# Fitting a minibinder to diphthamide biosynthesis protein 3

An acidic protein surface poses a chemical problem for a binder. Its carboxylates are well solvated and costly to bury without partners, while the hydrophobic groups among them need a close steric fit. The target here, eukaryotic diphthamide biosynthesis protein 3, presented such a surface to a helical minibinder of 94 residues.

Target sequence: MSYDEVEIEDMQWNEDLKAFTYSCPCGDLFQITLEELKAGEDIAHCPSCTLYISVIYDPADFQDTEPKPPDIVPPMEPPTAVA

Starting binder: SEEDVRIRRILIEIIEEGREMLENGEVSEEDLREVLVELVEEKMGGKIDLKRAIKQAKAIARENKDSEEQRIIKIAIKALRKVLIKMIIEKKNN

All structures and outcomes described here were predicted by computation, and none was measured.

In the starting model, binder helix 4 supplied most of the interface. Its I85, I88 and I89 covered a hydrophobic patch that included target W13, F20 and F62, while binder K58, R81 and K82 formed salt bridges with nearby carboxylates. A script chose mutations in the binder, and each mutant was compared with the baseline, the best design up to that point.

## R33V and K82I

Together, R33V and K82I were predicted to hurt binding. Binder K82 had rested against target D61 and paired with D64, while binder R33 had grazed D58 and D64. The mutant could not be placed reliably on the target. Removing positive charge beside an acidic stretch was a plausible cause, although the two mutations could not be separated.

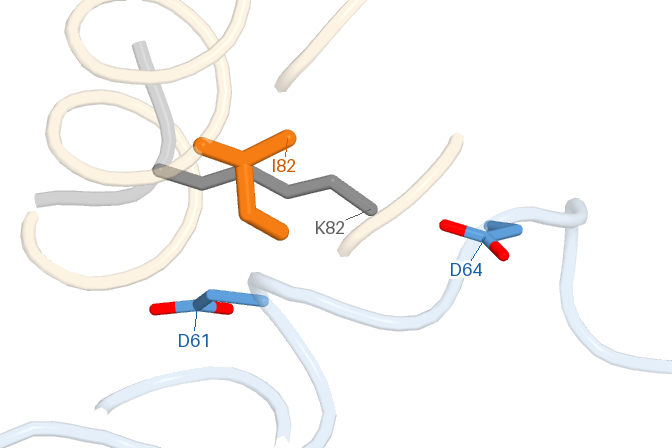
K82I beside target D61 and D64, with the old side chain in gray, the new one in orange and target residues in blue. These views use one predicted model apiece and draw its polar contacts as dashes; only those that persist from model to model count as bonds in the text.

## K92A

K92A made the binder stickier toward the target in the model. The lysine, near the end of helix 4, had lain against target W13 and E15. With alanine there, a backbone hydrogen bond to target K18 appeared instead. Trimming a long cationic side chain probably let the helix approach that lysine more comfortably. This mutant became the baseline.

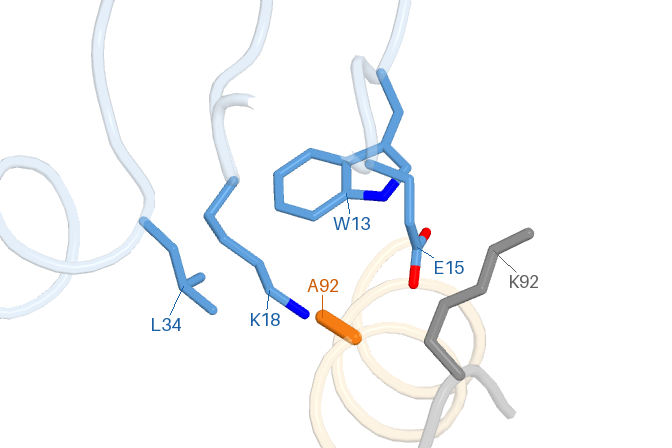
K92A with target W13, E15, K18 and L34, the old binder superimposed on the new pose.

## E34D and K91E

Modelled in complex with the target, the E34D/K91E mutant seemed no different as a binder. Neither acid at binder position 34 made a lasting contact. Binder K91 had only brushed target E15, and the glutamate put a like charge near it, apparently tolerable at the edge of the interface. The baseline was unchanged.

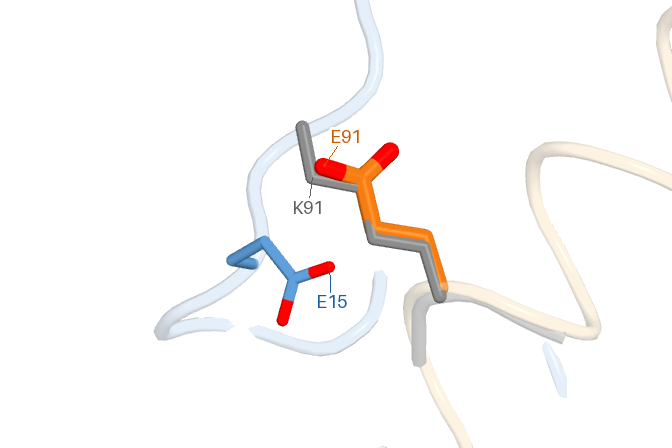
K91E next to target E15.

## E26L and K82L

Against the baseline, the E26L/K82L mutant was predicted to bind more weakly. Binder loop position 26 had no steady partner with either side chain. Leucine at 82 still touched target D61, but the binder shifted. A hydrocarbon cannot compensate a carboxylate as lysine can, which may explain the loss. Both mutations were dropped.

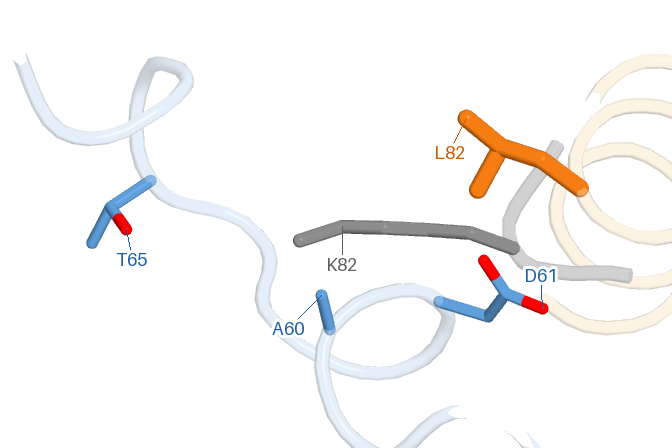
K82L among target A60, D61 and T65.

## E34H and I89F

The combination of E34H and I89F hurt predicted binding severely. Binder E34 had made no stable contact, whereas I89 had nestled against target L34 and F62. No dependable pose emerged for the mutant. A rigid phenyl ring may have been too bulky for the space isoleucine filled, though the histidine could also have contributed.

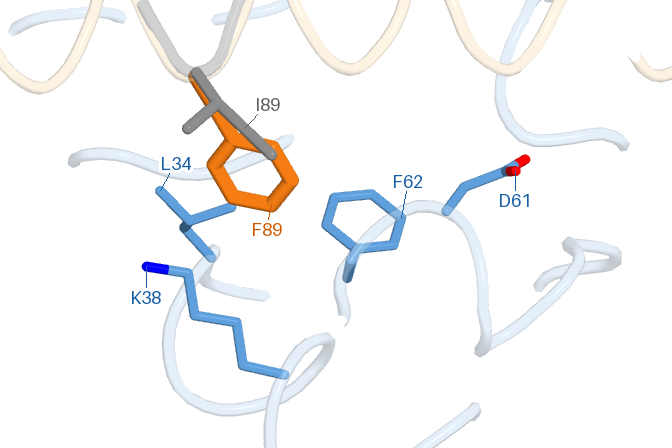
I89F with target L34, K38, D61 and F62, the mutant superimposed on the earlier design's pose.

## A59E, Q70N, A92K and N93S

A59E, Q70N, A92K and N93S left the modelled binder less sticky. Binder positions 59, 70 and 93 had no persistent target contacts before or after. The restored lysine at 92 leaned on target E15, and the backbone hydrogen bond to target K18 disappeared. This mirrored the K92A result and made the reversion the likeliest cause. The baseline kept its alanine.

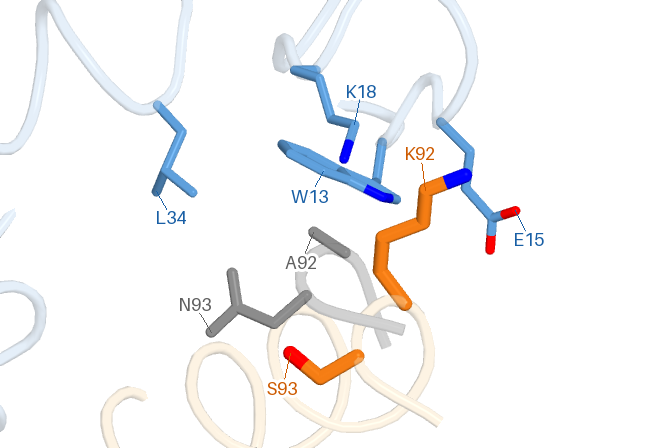
A92K and N93S near target W13, E15, K18 and L34.

## E38W and N93E

The E38W/N93E mutant appeared to be a stronger binder in the computed complex. Neither original residue had engaged the target. As the pose shifted, binder W38 on helix 2 met P74 in the target's proline-rich tail, and binder E93 formed a salt bridge with target K38. Indole rings stack well on proline, but either new contact could have supplied the gain. Both mutations were carried forward.

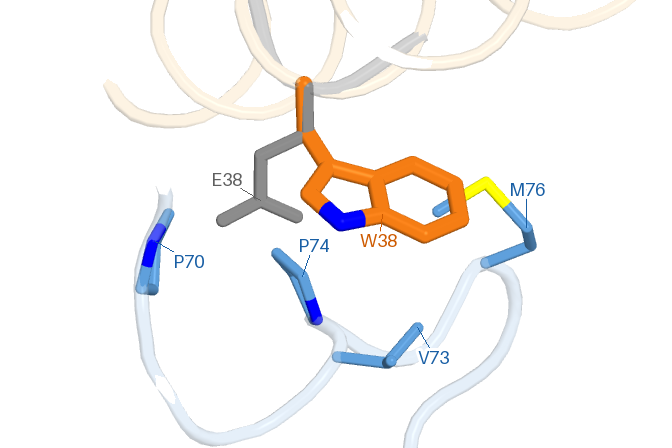
E38W with target P70, V73, P74 and M76, the old binder superimposed on the new pose.

## K51L, L84S, I88L and E90D

With K51L, L84S, I88L and E90D, the binder was expected to bind far more weakly than the baseline. Binder K51 had hydrogen-bonded to the backbone of target M11, L84 had lain against target E9, and I88 against target W13 and F20. Only E90 had lacked a partner. The mutant had no trustworthy pose, perhaps because it removed a hydrogen-bond donor and reshaped the hydrophobic face at once. It was discarded.

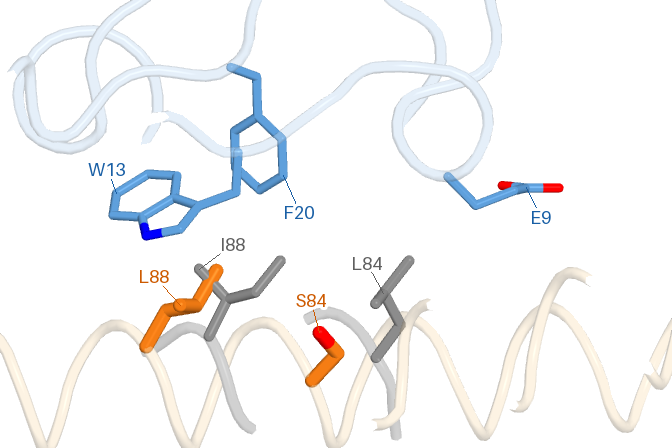
I88L and L84S facing target E9, W13 and F20.

## K51M and I88V

K51M and I88V were predicted to damage binding badly. Methionine could not donate the hydrogen bond to target M11 and settled against target E9. Valine still reached target W13 and F20, but with one carbon fewer. The pose moved, and binder R81 lost its salt bridge to target E7, while binder K91 gained one to target E15. As in the preceding mutant, positions 51 and 88 changed together, so either could have been responsible. Neither change was kept.

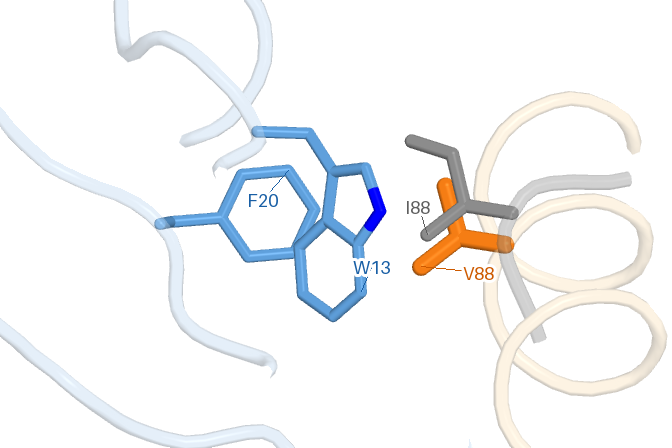
I88V against target W13 and F20.

## E41D and L84Y

E41D and L84Y rendered the binder stickier in the prediction. Binder position 41 had no steady contact with either acid. At 84, leucine had touched target E9, whereas tyrosine reached target F20, and binder K51 gained a hydrogen bond to target Q12. Pairing two aromatic rings was an attractive explanation, although tyrosine was not tested alone. This mutant became the baseline.

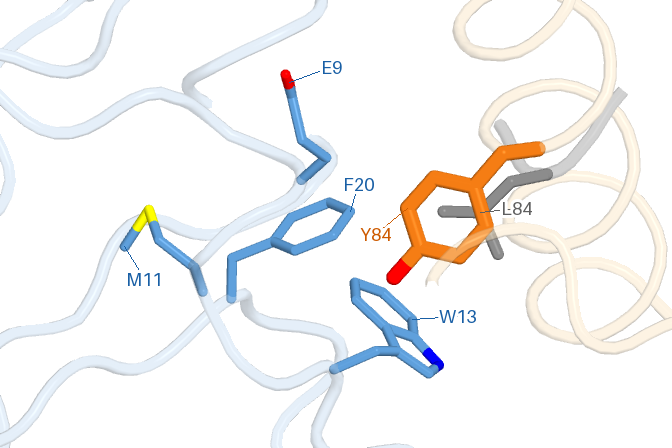
L84Y among target E9, M11, W13 and F20.

## E42M

The modelled E42M mutant looked about as good a binder as the baseline. The glutamate on helix 2 had lacked a partner, and methionine only skimmed target M76. Binder K86 also came to rest on target P67. These peripheral contacts apparently added little, and the mutation was not adopted.

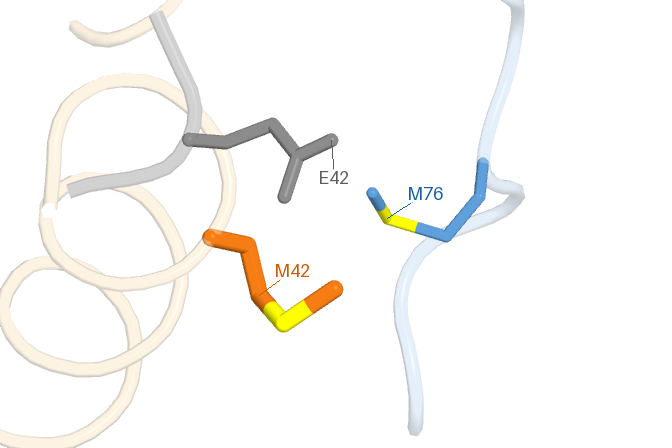
E42M near target M76.

## E42M and K82R

Set beside the baseline, the E42M/K82R mutant was predicted to bind about equally well. Binder M42 found no stable partner this time, and arginine at 82 kept both the lysine's charge and its contact with target D61. Binder Y84 lost touch with target F20 at no evident cost, a caution against crediting that ring contact too heavily. The baseline stood.

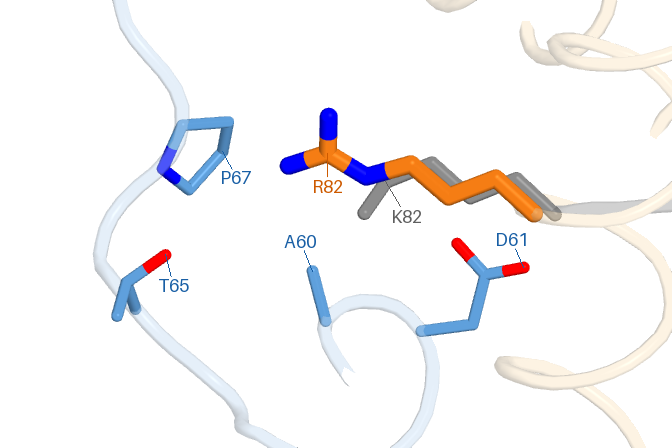
K82R with target A60, D61, T65 and P67.

## E20L, E26L, D31F and W38E

Together, E20L, E26L, D31F and W38E neither helped nor hurt predicted binding. Binder position 20 remained unengaged, and position 26 only grazed the tail, at target I72 and then also V73. Removing binder W38 gave up its contact, by then with target P69, while in the shifted pose binder F31 lay against target K68 and P70. One aromatic contact may have replaced another. None of these mutations was kept.

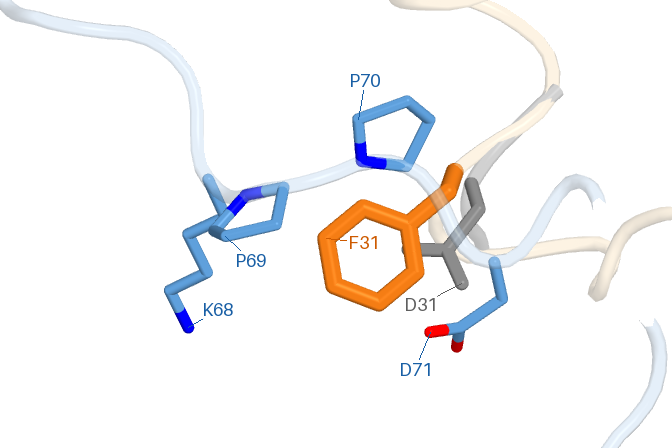
D31F beside target K68, P69, P70 and D71, the old binder superimposed on the new pose.

## E17Y and A92E

E17Y and A92E made the computed complex less sticky. Binder position 17, previously unengaged, now reached target P74 and M76. Glutamate at 92 touched target W13, K18 and L34 and formed a salt bridge with K18, but the backbone hydrogen bond was lost. The pose shifted, and binder R81 lost its pairing with target E7. As with lysine, a long side chain at 92 may have displaced the helix, though the tyrosine could share the blame. Both were dropped.

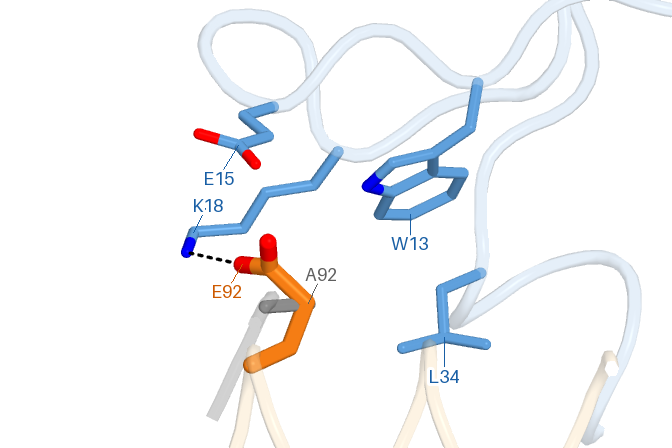
A92E among target W13, E15, K18 and L34.

## R33K and W38A

The R33K/W38A mutant seemed no stronger or weaker in the model. Binder R33 had paired with target D58, and lysine paired with both D58 and D61. Alanine gave up the tryptophan's contact with target P69, the pose shifted, and binder K82 gained a salt bridge to target D64. Either the new ion pairs compensated or the tryptophan had contributed little. The baseline was retained.

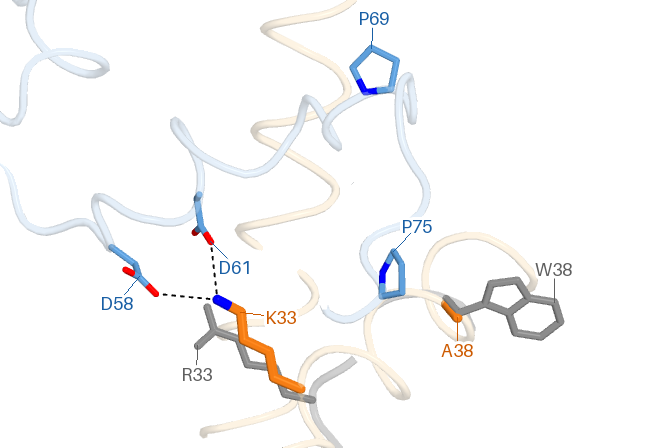
R33K and W38A with target D58, D61, P69 and P75.

## V37A, E42M, K43R and K82R

Compared with the baseline, the V37A/E42M/K43R/K82R mutant was predicted to bind more tightly. Binder positions 37 and 43, previously unengaged, now met target P67 and M76 respectively, while M42 had no steady partner. Binder R82 stayed on target D61 and added a hydrogen bond to the backbone of target E66. Binder E34 hydrogen-bonded to the backbone of target K68, and binder W38 gained contacts with target P67 and K68.

Since E42M with K82R had been neutral, the gain probably required V37A, K43R or both. The smaller alanine may have let the tail lie closer to helix 2. All four mutations were kept.

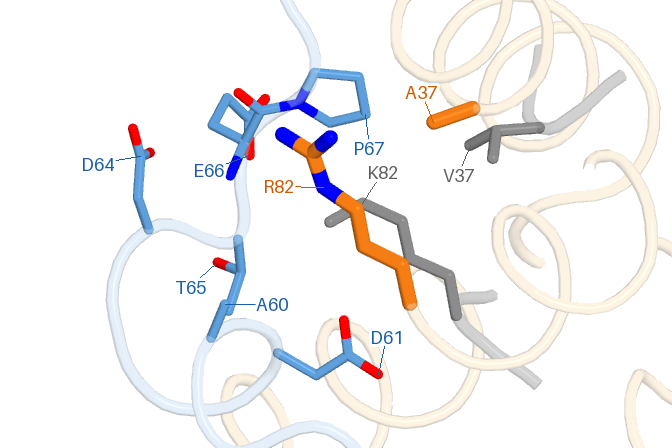
K82R and V37A with target A60, D61, D64, T65, E66 and P67.

## The resulting design

That mutant was the best overall, with a confidently modelled interface and far better predicted binding than the start. It carried V37A, E38W, E41D, E42M, K43R, K82R, L84Y, K92A and N93E.

Final binder: SEEDVRIRRILIEIIEEGREMLENGEVSEEDLREVLAWLVDMRMGGKIDLKRAIKQAKAIARENKDSEEQRIIKIAIKALRRVYIKMIIEKAEN

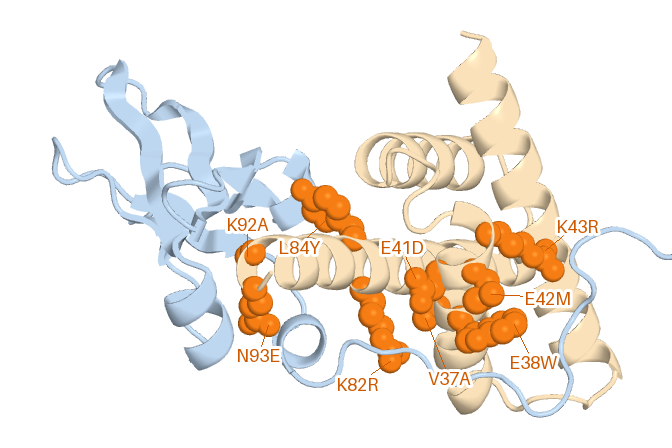
The whole final complex, with the target in pale blue, the binder in pale orange and side chains that differ from the start as orange spheres.

## What the predictions favored

The predictions favored a closely fitted hydrophobic face on binder helix 4, with I85 against target D61 and F62, I88 against W13 and F20, and I89 against L34 and F62. Tyrosine suited binder position 84, and alanine at 92 allowed a backbone hydrogen bond to target K18.

Around that core, the models favored cations at binder positions 33, 58, 81 and 82, facing target E7, E9, D58 and D61. Binder K51 donated a hydrogen bond to the backbone of target M11, and binder E93 complemented target K38. Binder A37, W38 and R43 on helix 2 engaged the target's tail, although the tryptophan could be replaced alongside other changes without a predicted loss.

The changes to avoid, mostly inferred from combined mutations, were hydrophobic replacements at binder 33, 51 or 82, serine at 84, reshaping I88 or I89, and long charged side chains at 92. Extra contacts alone did not ensure better predicted binding.